# Side-chain replacements in a minibinder against a DUF493 protein

The target was a DUF493 domain-containing protein from Bacteroidota, possibly a single domain of it: MFMQSPQSPFGNNEKLKFPLSYDLKIIVISGNNHDDNKAMCEQIFVKLNVRFSNWRQKESKKGKYTSYTVHVRIIDEMMMKQLYAELNSIPGIKMAI

The starting design was an 81-residue minibinder: DEEEFDFDDEEFVKKWEKFKKALKKGQLKEIERIRREFKRILKKALKSKKMTLKQFKLYLKIANFPLDNYIEQFYESLKNQ

Modelled complex:
């Protein structure tokens, strides 16, 4: 069991303040339709009541991955935890950050 | 192909896969090394004046959040075995 989160190497324990808006990056294996990939993520956003806008994407240098960027608004820490947990559980999504 | 500007999506995925592998093996020093690599990316953006100090502190915490959350979820899953 992990008793506590590791602290920042800068010695700063400051917690995030909500609501929080930022550009979320979602990296997936290339090959699937962009609209299908976005729909999978949007099902999670809608389920968790995460506002989102301004999708864009690019291919990695060798085309192996597609990086999606979407602006999100997160209203509390629980929503943020659930968002990353659900995104990371989708097969084909390699990373969300 | 080794340019510092070209920390691209493949490098992020590689660091993330190493993080998950190190966590599964209980390699705490390696986990902390990988955290420092992610933070180094943000420090470069700060030094390039692409973000303010306030923004840096925010994105530092945001970048740590998926790592911390994954660790929490991993250990929680072990309790159910």
């Amino acid at each position: 069991m992990f008793m506590q989160s590791p602290q920042s190497p800068f010695g700063n324990n400051e917690k995030l303040k909500f609501p929080l808006s930022y550009d979320l990056k979602i990296i997936v294996i290339s090959g699937n339709n962009h609209d299908d990939n976005k729909a999978m993520c949007e099902q999670i956003f809608v389920k968790l009541n995460v506002r989102f806008s301004n999708w864009r994407q690019k291919e990695s240098k060798k085309g192996k991955y597609t990086s999606y960027t979407v602006h999100v608004r997160i209203i509390d820490e629980m929503m943020m935890k659930q968002l990353y947990a659900e995104l990371n559980s989708i097969p084909g999504i390699k990373m969300a950050i | 192909d080794e340019e510092e500007f070209d920390f691209d999506d493949e490098e992020f995925v590689k660091k993330w896969e190493k993080f998950k592998k190190a966590l599964k093996k209980g390699q705490l020093k390696e986990i902390e090394r990988i955290r420092r690599e992610f933070k180094r990316i943000l420090k470069k953006a700060l030094k390039s004046k692409k973000m303010t100090l306030k923004q840096f502190k925010l994105y530092l915490k945001i970048a740590n959040f998926p790592l911390d959350n994954y660790i929490e979820q991993f250990y929680e899953s072990l309790k159910n075995q």

The site spanned the target's strands and a helix. The binder's first helix lay against target I27, Y65 and M95, with salt bridges to K58 and K94. Its second helix also reached M95, while the third covered target L16, Y22, M80, K81, Y84 and I97.

All structures and binding outcomes here are predictions, with no experimental measurements behind them. Each variant was made from the best design so far, the parent sequence.

## 1. Q73M

Binder Q73, in the third helix, only grazed target A85. The call for Q73M was that predicted binding stayed flat. Methionine settled against A85, but the added contact apparently counted for little.

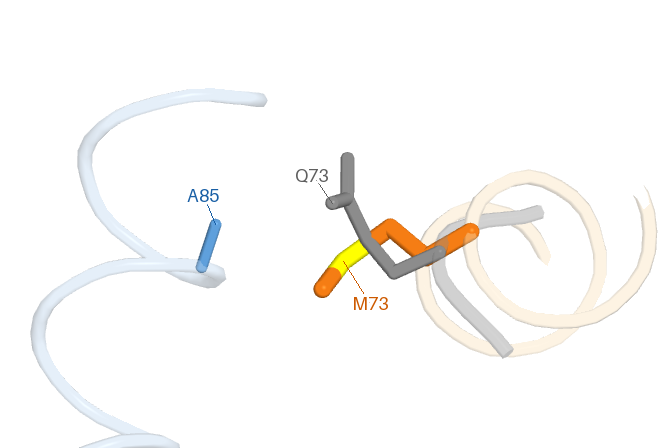
Q73M beside target A85, with the old side chain gray, the new one orange and target residues blue. These views use one predicted model apiece and draw its polar contacts as dashes; the discussion ignores those that don't recur across predictions.

## 2. K79G

Binder K79, late in the third helix, had no lasting contact with the target. Bearing K79G, the binder was predicted to bind with about unchanged strength. Glycine made no contact either, suggesting that this side chain was dispensable.

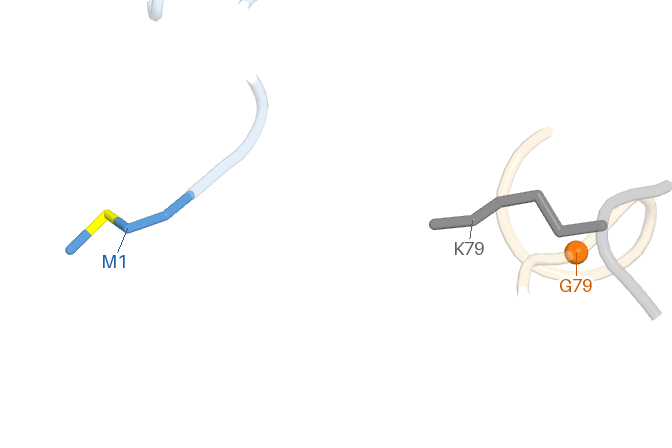
K79G shown with target M1.

## 3. N69W

Binder N69, in the third helix, rested on target K81 and hydrogen-bonded to its backbone. The takeaway for N69W was that modelled binding deteriorated. Tryptophan touched target K81 and A85 but lost the hydrogen bond. Its large, rigid ring may have been hard to accommodate against the target helix.

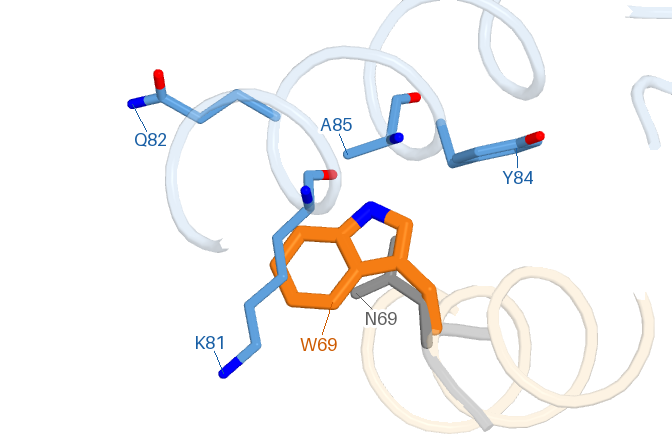
N69W with target K81, Q82, Y84 and A85.

## 4. K79R

This replacement kept the positive charge of binder K79, which stood free of the target. Predicted binding after K79R was about the same. Arginine likewise found no steady partner. Elsewhere, binder A63 took over from P66 against target I97, with no evident net benefit.

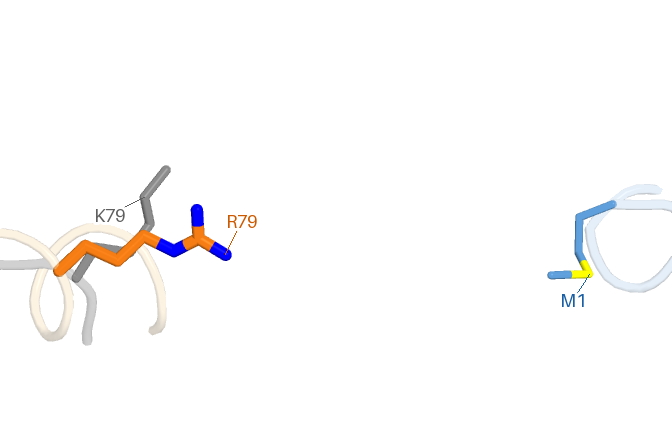
K79R shown with target M1.

## 5. E72D

Binder E72, in the third helix, formed a salt bridge with target K81. The E72D variant was expected to bind about equally well. The shorter aspartate lost the bridge, which suggests the pairing was worth little, as is common where water competes for charges.

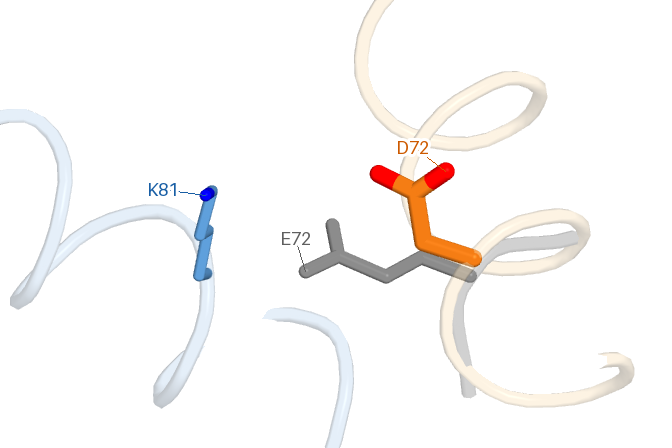
E72D with target K81.

## 6. N69Y

Tyrosine replaced binder N69, the hydrogen-bond partner of the target's K81 backbone. The call for N69Y was that predicted binding went down. The ring lay on target A85 and gave up K81 altogether. Binder E4 gained a salt bridge to target R56, and binder A63 replaced P66 against target I97. As with tryptophan, aromatic bulk seemed a poor fit here.

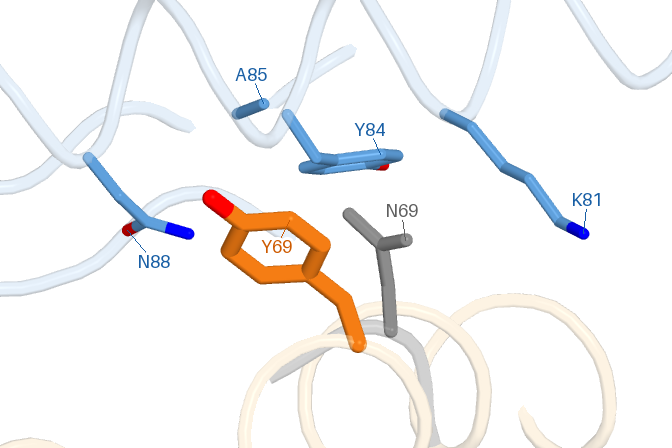
N69Y with target K81, Y84, A85 and N88.

## 7. D9L

Binder D9, in the first helix, touched target I27 and paired with K58. Bearing D9L, the binder kept roughly the same computed binding strength. Leucine lay against target I27, S60 and S67, so the broader packing may have offset the lost salt bridge.

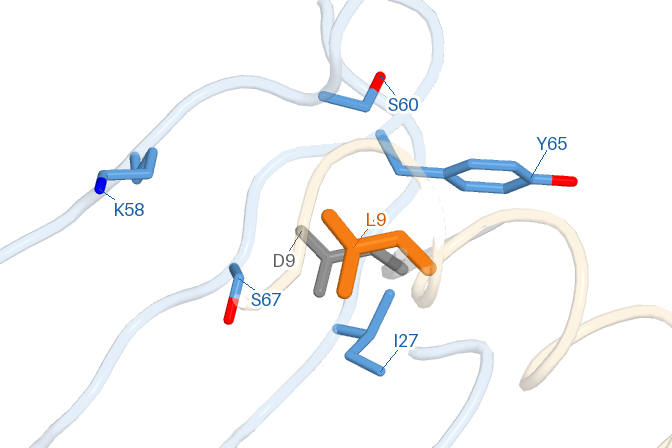
D9L among target I27, K58, S60, Y65 and S67.

## 8. E17R

Binder E17, in the first helix, made a salt bridge with target K94. The takeaway for E17R was that predicted binding held steady. Arginine hydrogen-bonded to target Y65 instead, and that new partner perhaps compensated for the charge reversal.

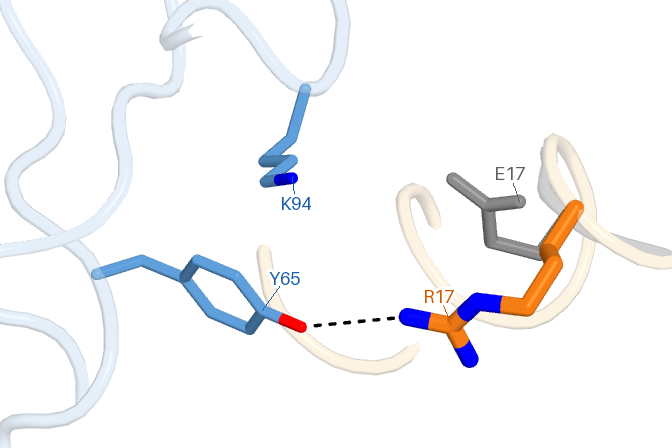
E17R with target Y65 and K94.

## 9. E10L

Binder E10, in the first helix, hydrogen-bonded to S60 in a target loop and leaned on both S60 and Y65. Modelled binding after E10L was weaker. Leucine kept only the Y65 contact, and the binder shifted on the target. This loop probably suits a polar partner better than a hydrocarbon. The starting design remained the parent sequence.

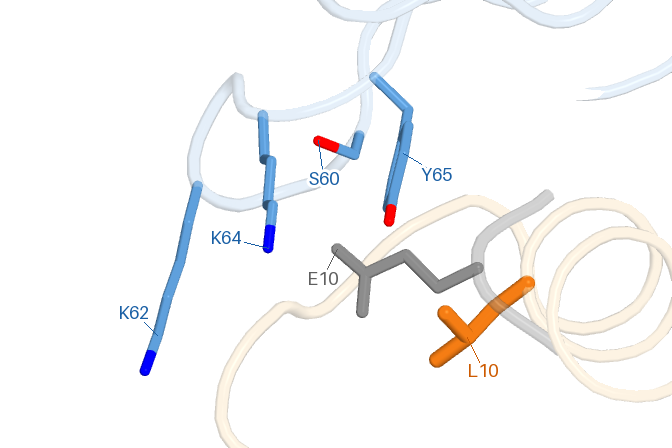
E10L with target S60, K62, K64 and Y65.

## 10. E4P

Binder E4, in the N-terminal loop, made no persistent contact with the target. The E4P variant was predicted to bind better. Proline made none either, so the contacts did not explain the gain, although a stiffer loop is one possibility. E4P was carried forward in the parent sequence.

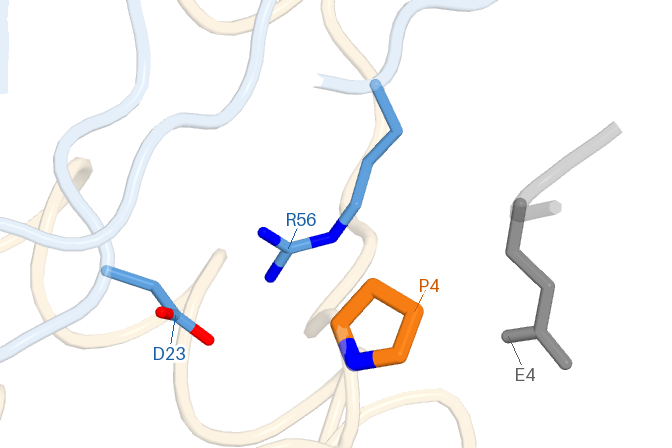
E4P with target D23 and R56, the old binder superimposed on the new pose.

## 11. E10D

In the new parent sequence, binder E10 rested against target S60 and Y65. The call for E10D was no real change in predicted binding. Aspartate hydrogen-bonded to target S60 and touched K62. Set beside the leucine result, this suggested that polar or acidic character mattered more than length.

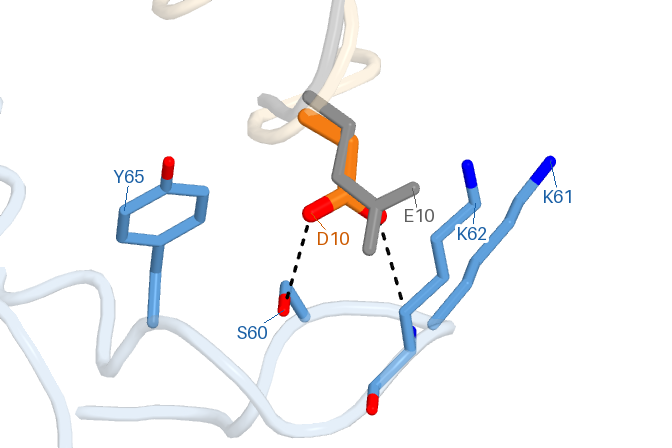
E10D with target S60, K61, K62 and Y65.

## 12. R36V

Binder R36, in the second helix, had no regular partner on the target. Bearing R36V, the binder was expected to bind about as strongly as before. Valine also stayed out of the interface. Binder D9 lost a hydrogen bond to target S67, apparently at little cost.

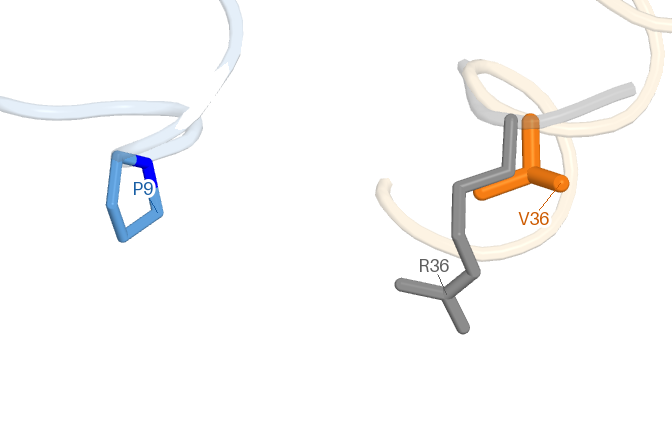
R36V shown with target P9.

## 13. I71V

Binder I71 sat in the third helix without steadily engaging the target. The takeaway for I71V was that computed binding held level. Valine did not engage it either, so trimming a methyl group presumably took nothing from the interface.

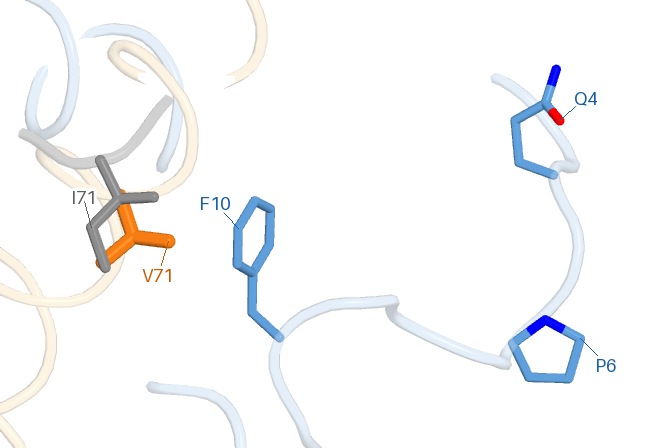
I71V with target Q4, P6 and F10.

## 14. N69L

Binder N69 still lay against target K81 and hydrogen-bonded to its backbone. Predicted binding after N69L was essentially the same. Leucine kept the packing without the hydrogen bond, while binder D6 gained a salt bridge to target K25. This pointed to ring size or shape as the trouble with tryptophan and tyrosine, though the new bridge and the different parent sequence blurred the comparison.

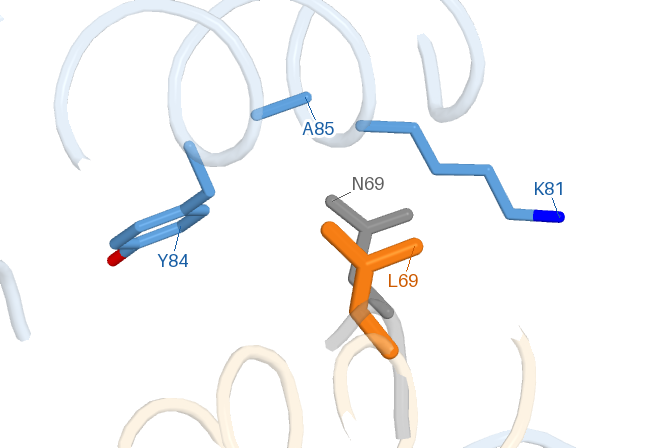
N69L with target K81, Y84 and A85.

## 15. P66V

Binder P66, within the third helix, sat against target Y84 and I97. The P66V variant was predicted to bind far better. Valine touched the same residues, but the binder shifted and its F65 lost contact with target Y84.

The contacts alone did not account for so large a gain. Valine restores the backbone NH that proline lacks, which may have let the helix seat more comfortably while keeping a nonpolar group on this hydrophobic patch. The parent sequence became E4P/P66V.

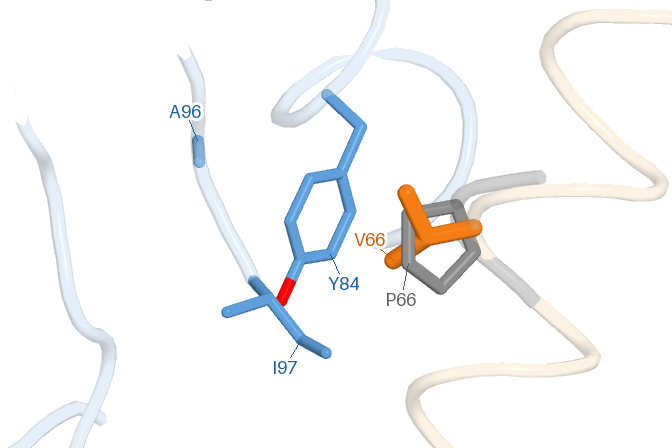
P66V with target Y84, A96 and I97.

## 16. K61L

Binder K61, in the third helix, hydrogen-bonded to the backbone of target N13 and lay along E14 and L16. The call for K61L was flat predicted binding. Leucine lost the hydrogen bond and touched target E14, K15 and L16, plausibly an even trade.

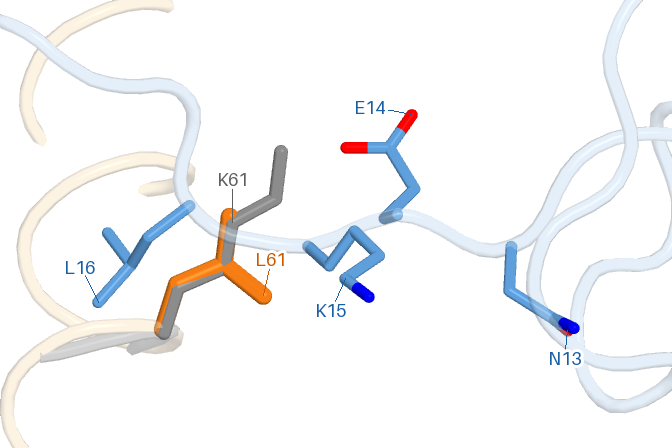
K61L with target N13, E14, K15 and L16.

## 17. A63I

Binder A63, in the third helix, just brushed target I97. Bearing A63I, the binder showed little change in modelled binding strength. Isoleucine made no stable contact with the target, so its extra hydrophobic surface apparently went unused.

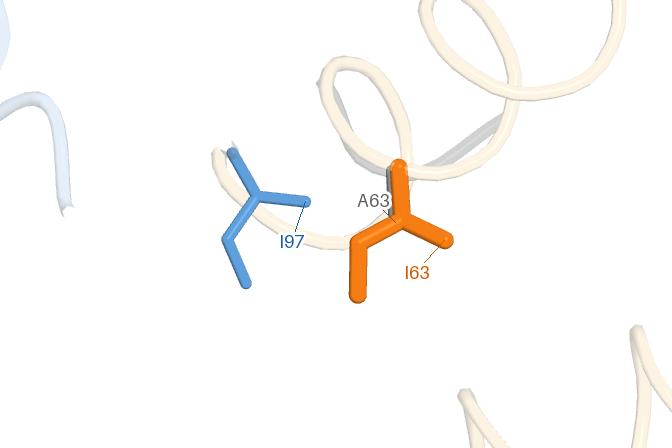
A63I with target I97.

## 18. D9E

Binder D9 now formed salt bridges with target K25 and K58, touched I27 and hydrogen-bonded to S67. The takeaway for D9E was that predicted binding held steady. Glutamate preserved all these interactions, suggesting room for either acid. Binder K39 also gained contact with target F10, and the parent sequence was retained.

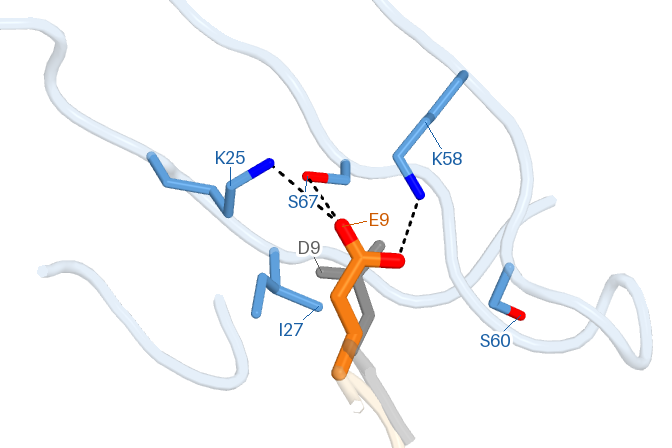
D9E among target K25, I27, K58, S60 and S67.

## The final design and what the target favors

The best design was E4P/P66V, predicted to bind far better than the start: DEEPFDFDDEEFVKKWEKFKKALKKGQLKEIERIRREFKRILKKALKSKKMTLKQFKLYLKIANFVLDNYIEQFYESLKNQ

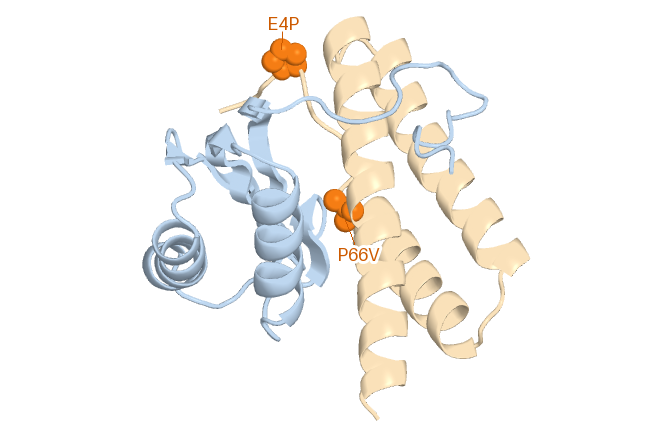
The final complex, with the target pale blue, the binder pale orange and the side chains changed by E4P/P66V as orange spheres.

The confidently modelled interface had a largely hydrophobic center. Binder F12, V13, W16 and F38 together covered target I27, Y65, M95 and I97. Binder Y59, I62, F65 and V66 covered target L16, Y22, M80, Y84 and I97. Among these binder positions only 66 was varied, so the case for the others rests on their contacts.

The predictions most strongly favored valine over proline at binder position 66. They also favored proline over glutamate at position 4, although neither gain came from new contacts at the replaced residue. At position 10 they favored an acid, E or D, facing the target's S60 loop, and at position 69 a modest side chain, N or L, against target K81. The charged binder positions 9, 17, 61 and 72 each tolerated losing a salt bridge or hydrogen bond.

On these predictions, the choices to avoid are leucine at binder position 10, large aromatics at 69 and proline within the helix at 66. Simply adding hydrophobic surface at 9, 61, 63 or 73 brought no clear advantage.